Scientist: How does a nanobody grip a site where greasy strand side chains lie beside acidic residues and exposed loop backbone? The target is a putative NADPH-dependent 7-cyano-7-deazaguanine reductase from a prokaryotic dsDNA virus.

Target sequence: MKEIKKEDFPFGTIMESMKGEALKKRIKKAWDWPMDKLTLVPYVGEIAQTVEYAYPELTALCPVTGIQDLYDVRIRFIPNKHIPELKSLKFYFMNYRNLPISHEHIQAKIFKEFRQQIEPMFLEVELLVAVRGGIYTKVQYGE

Starting nanobody: EVQLVESGGGVVQPGGSLRLSCVASRITLRLGVMAWYRQTPGNQRDWLATISIRGLAKYADSVKGRFTVSRDNAKNTVYLQMNSLRPEDTALYYCRDELREYWGQGTLVTVSS

Here is the predicted structure of the unmutated complex.
């Protein structure tokens, strides 16, 4: 994974003071940030099994404050020709730890990147955000 | 209440063809991952083919190149086109909605030598 440097995502009140195009470019930069590739393992099973991976230690940064966000991520899919090697999937999730990205965008980015590499028959990505004393957030998409 | 109904089974000679249909009621198949299975007496149901919501198809090696799964969402129907049938294809054939876990009742295919 490309190392995130302080100048890539300056913190403070910059998000709150950014306007239209500048804000969009910063959000797009996080969205497009290159992550490590999943290692693909051939799937030869002749059943339509559903596989679920749960990773309770997903972290990223609040794009406004830089404070750490914590997630329980769940990936449910029906394999086609490939499954991810699990160590590479864990490292893929660990790539997000220093990325300033909103709850909605991190879910969508994981969905997009898993689908592009694994090409499953079905994919659902669910994030649960455990925020004490605050808004309880679940972000989910499947197809 | 929700029903998947297979049809199109029958008796056919080796080398022949059949097209099975699976029609859904009370649910839309447009949002379904649909599959075909078959079962012989005393055995577990064998997976044959799956078609994704987006129309991507996957096949068991035993039927690859001979069977084709397709969907017609306007008719709420999934099809299994079976070509080059062999006596070992004789079985009770089921469709299944994989995500919602509904099964059809089955349609019998007999390939007589």
């Amino acid at each position: 994974m490309k190392e995130i440097k302080k100048e890539d995502f300056p913190f403070g009140t910059i998000m709150e003071s950014m306007k239209g195009e500048a804000l969009k470019k910063r959000i797009k930069k996080a969205w497009d940030w290159p992550m490590d590739k999943l290692t693909l393992v051939p799937y030869v099973g002749e059943i339509a099994q559903t596989v679920e991976y749960a990773y309770p230690e997903l972290t990223a940064l609040c794009p406004v404050t830089g404070i750490q966000d914590l997630y329980d991520v769940r990936i449910r899919f029906i394999p086609n020709k490939h499954i991810p090697e699990l160590k590479s999937l864990k490292f893929y999730f660990m790539n997000y730890r220093n990325l300033p990205i909103s709850h909605e965008h991190i879910q969508a980015k994981i969905f997009k990147e898993f689908r592009q590499q694994i090409e499953p028959m079905f994919l659902e990505v669910e994030l649960l955000v455990a925020v004490r004393g605050g808004i309880y957030t679940k972000v989910q998409y499947g197809e | 209440e929700v029903q998947l109904v297979e049809s199109g089974g029958g008796v056919v000679q080796p080398g022949g063809s059949l097209r099975l249909s699976c029609v859904a009621s009370r649910i839309t198949l447009r949002l379904g991952v649909m599959a075909w299975y078959r079962q012989t007496p005393g055995n577990q149901r064998d997976w044959l083919a799956t078609i994704s919501i987006r129309g991507l198809a996957k096949y068991a090696d035993s039927v690859k190149g001979r069977f084709t799964v397709s969907r017609d969402n306007a008719k709420n129907t999934v099809y299994l086109q079976m070509n080059s049938l062999r006596p070992e294809d004789t079985a009770l054939y089921y469709c299944r909605d994989e995500l919602r876990e509904y099964w059809g009742q089955g349609t019998l295919v007999t390939v007589s030598s």

Colleague: All structures and binding changes here are computed predictions, unconfirmed by measurement. Numbering is sequential along each chain, not by an antibody scheme. Initially, the binder's CDR2 gathers around target M121, its CDR3 meets target A48 and F122, and its framework W47 rests on target E46 and I47.

Scientist: What happens with S52H and A57L in CDR2, plus E98W in CDR3?

Colleague: That candidate is expected to be a far weaker binder. In the parent, S52 touches target M121 and E98 touches target A48. Larger rings may crowd those spots, but there is no reliable pose to check.

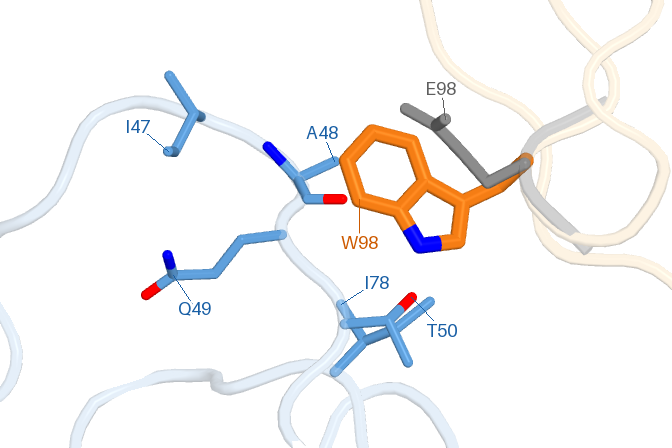
E98W laid onto the parent's pose, with the old side chain gray, the new one orange, and target residues including A48 and I78 blue. The close-ups each come from a single predicted structure, whose polar contacts are dashed; only those that persist from model to model count as bonds in the text.

Scientist: And I51F with R54P, both in CDR2?

Colleague: A much weaker binder is expected, with no trustworthy placement. I51 only grazes target M121, while R54, though near the like-charged target R115, forms a salt bridge with target E143. Proline cannot keep that bridge and may distort the loop.

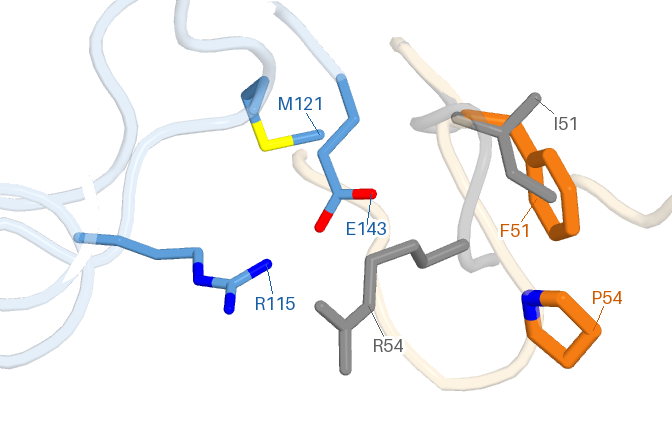
R54P and I51F laid onto the parent's pose, near target R115, M121 and E143.

Scientist: What about L56F in CDR2 with L99G in CDR3?

Colleague: This too is expected to be a far weaker binder. The leucines lie against target M121 and F122, respectively. Phenylalanine adds bulk and glycine removes a side chain, but with the pose uncertain, either could be responsible.

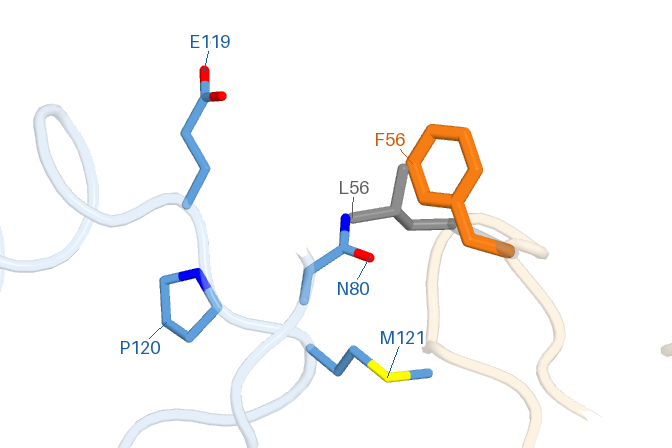
L56F near target N80, P120 and M121.

Scientist: How do I53M, A57T and K58R fare in CDR2?

Colleague: The candidate is expected to be a stronger binder and becomes the parent. M53 keeps target E143 and reaches target F122, which binder V33 releases. T57 stays peripheral. R58 adds contact with target Y43 and hydrogen-bonds to the target backbone at G45 and I47, where lysine uses G45 and N80. Arginine's broad donor group may suit this loop, though no substitution earns the credit alone.

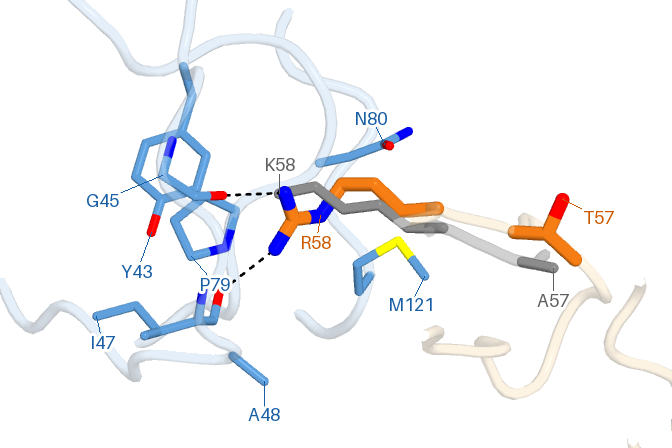
K58R and A57T with target Y43, G45, I47, N80 and M121.

Scientist: What of T50I in CDR2 with L99D?

Colleague: It is expected to be a comparable binder, so the parent stays. I50 still meets target M121, and even charged D99 meets target F122. R58 gains a hydrogen bond to target P79's backbone but leaves target M121, while M53 loses its contacts. These shifts may cancel.

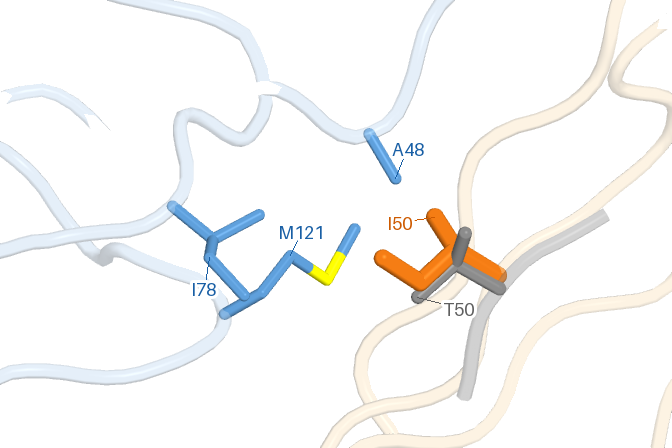
T50I beside target A48, I78 and M121.

Scientist: And S52G, T57L and E98L?

Colleague: Expected binding is about unchanged, and none is kept. L98 reaches target I78 as well as A48, but G52 nearly loses target M121, perhaps offsetting that gain. L57 remains marginal.

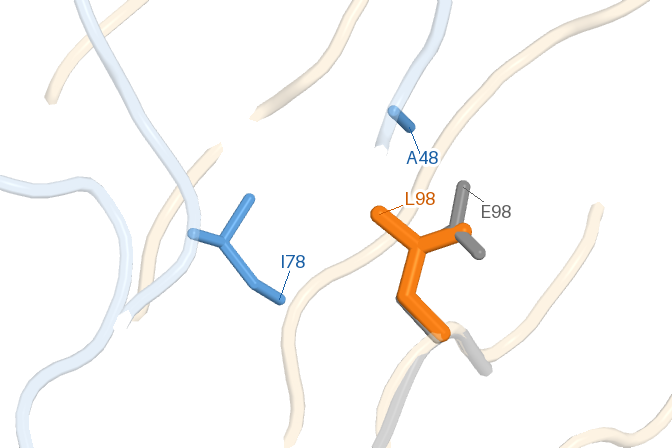
E98L beside target A48 and I78.

Scientist: What comes of T28S in CDR1 with E98V?

Colleague: A stronger binder is expected, and both carry forward. Position 28 has no lasting target contact either way. V98 keeps target A48 and adds target I78, which binder L99 now touches too. A compact hydrophobe plausibly suits this nonpolar patch better than glutamate, although its effect is not isolated.

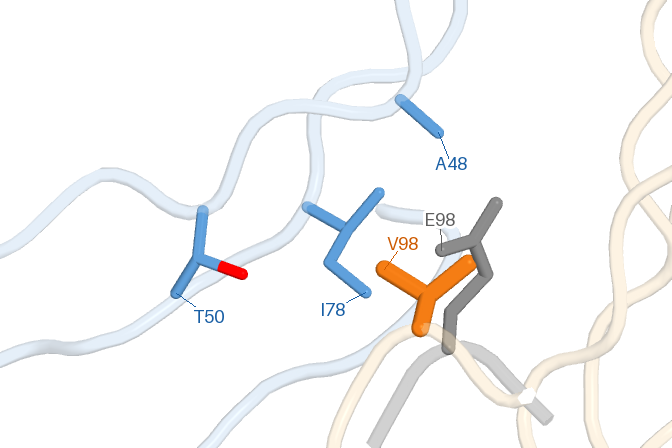
E98V near target A48, T50 and I78.

Scientist: How about I51P, S52T and L56A?

Colleague: That is expected to be a far weaker binder. All three parent residues border target M121, I51 only faintly. Proline may disturb the backbone and alanine offers less nonpolar surface, but no dependable pose shows this.

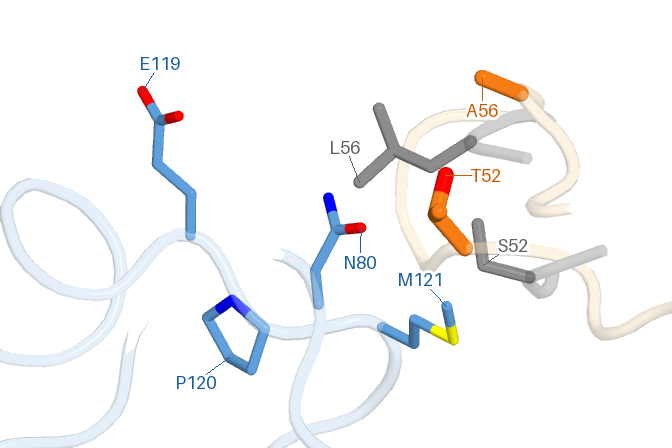
L56A and S52T near target N80, P120 and M121.

Scientist: And I51T, L56S and T57V?

Colleague: This candidate is expected to be a weaker binder. Positions 51 and 57 still just brush target M121, while S56 gives up most of leucine's contact with it. Lost hydrophobic cover is a plausible cause.

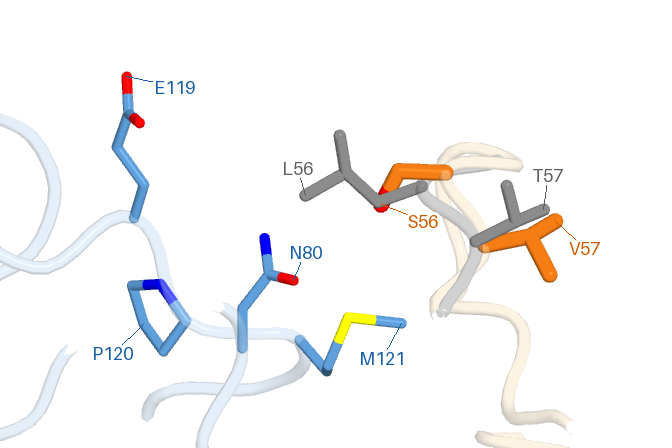
L56S and T57V near target N80, E119 and M121.

Scientist: What do I51Y and L99F do?

Colleague: Together they are expected to make a much weaker binder. The parent's L99 sits against target I78 and F122, whereas I51 hardly meets the target. The rings might disrupt the interface or the binder's own packing; their placement is unresolved.

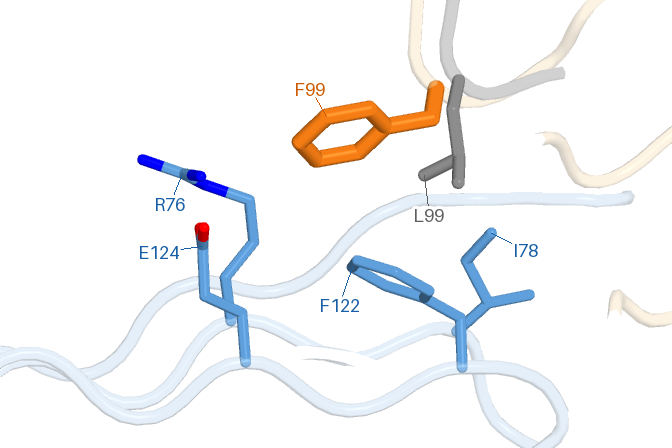
L99F among target R76, I78 and F122.

Scientist: Suppose I51L accompanies L56F and L99F?

Colleague: Again, a far weaker binder is expected, without a credible pose. The leucines on target M121, I78 and F122 give way to equally greasy rings, suggesting that shape matters, though I51L may contribute.

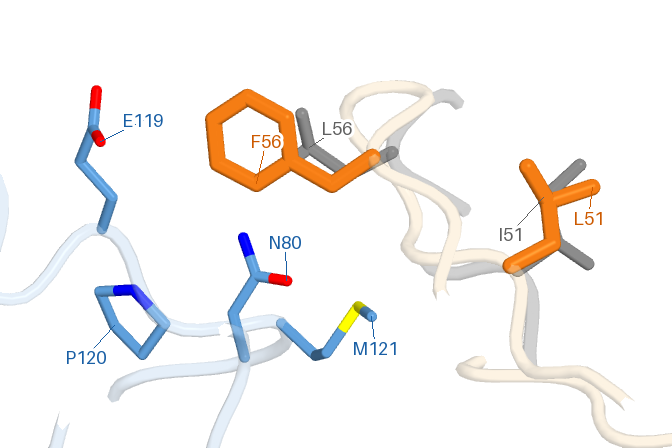
L56F and I51L near target N80, P120 and M121.

Scientist: What about L56Y, R58N and V98A?

Colleague: The result is expected to be a much weaker binder. Tyrosine may crowd target M121, asparagine may fall short of the target loop that R58 binds, and alanine offers less to target A48 and I78. The pose is too uncertain to tell.

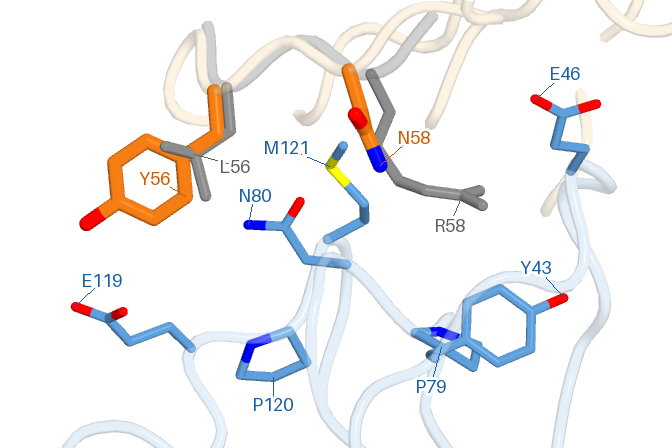
R58N and L56Y with target Y43, N80 and M121.

Scientist: And R58K with E101G in CDR3?

Colleague: It is expected to be about as strong a binder, so the parent stands. K58 keeps target G45, N80 and M121 but loses target Y43 and I47, and V98 leaves target I78. Position 101 has no steady contact before or after. Arginine's extra contacts therefore seem dispensable here.

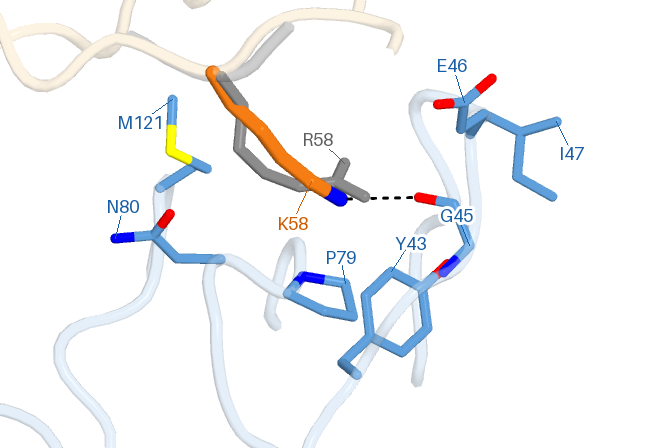
R58K with target Y43, G45, I47 and N80.

Scientist: How does V33I in CDR1 fare with L99M?

Colleague: The pair is expected to give a weaker binder. I33 keeps target I78 and adds target F122, and M99 retains both. However, M53 loses target F122 and R58 loses target M121, so the new side chains may displace useful contacts elsewhere.

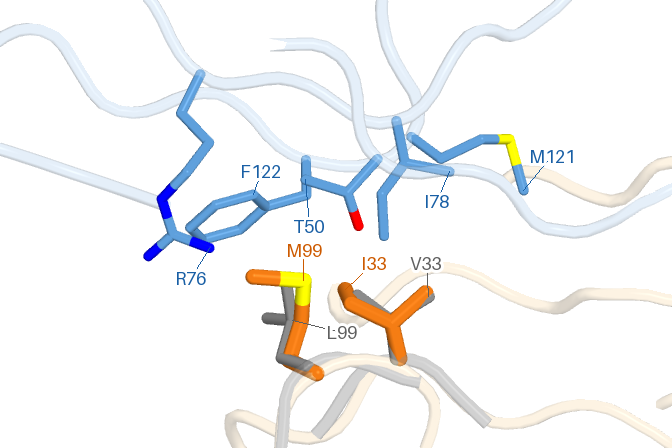
L99M and V33I near target I78, M121 and F122.

Scientist: What about G32I in CDR1 with R96Y in CDR3?

Colleague: This is expected to be a stronger binder, and both are kept. Neither new residue steadily touches the target; before, R96 merely skims target A48. Framework Y37 gains a hydrogen bond to target A48's backbone, while R58 loses its bond to target I47. The effect may be indirect, as these contacts do not clearly explain it.

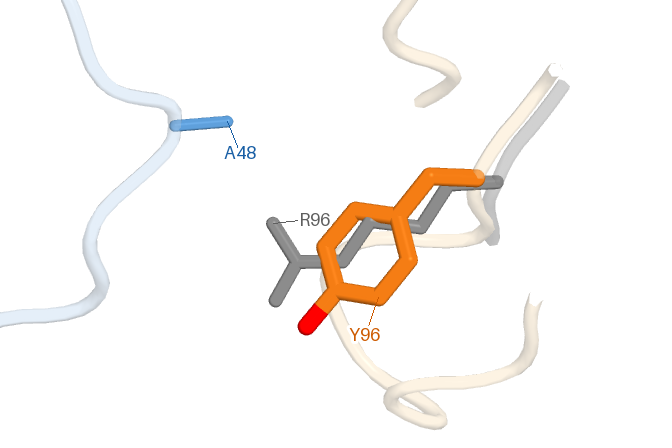
R96Y near target A48.

Scientist: Which design is best overall?

Colleague: That candidate, expected to be a far stronger binder than the start, with a confidently modelled interface. It carries T28S, G32I, I53M, A57T, K58R, R96Y and E98V.

Final sequence: EVQLVESGGGVVQPGGSLRLSCVASRISLRLIVMAWYRQTPGNQRDWLATISMRGLTRYADSVKGRFTVSRDNAKNTVYLQMNSLRPEDTALYYCYDVLREYWGQGTLVTVSS

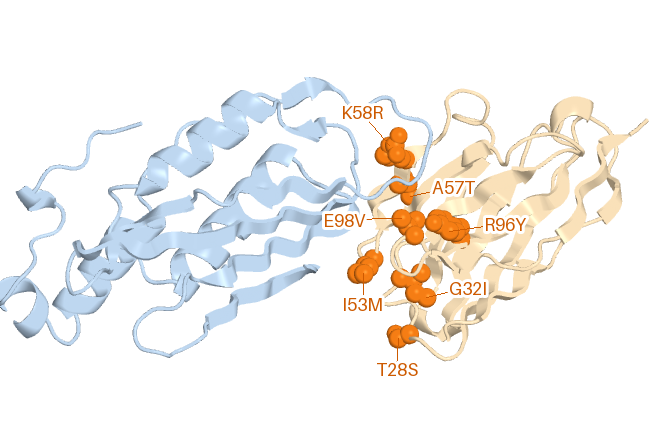
The final complex, with the target pale blue, the binder pale orange, and side chains that differ from the start as orange spheres.

Scientist: So what does this target want from a binder?

Colleague: The predictions favor T50, S52 and L56 around target M121, and moderately sized aliphatic side chains, V33, V98 and L99, across target A48, I78 and F122. They favor a long cationic donor at 58, arginine or lysine, for the target loop's backbone, supported by framework Y37, W47 and D61. M53 and R54 engage target E143.

They disfavor candidates that replace I51 or L56, put aromatic rings at 98 or 99, or introduce proline into CDR2. Those substitutions always come with others, so each warning is an inference.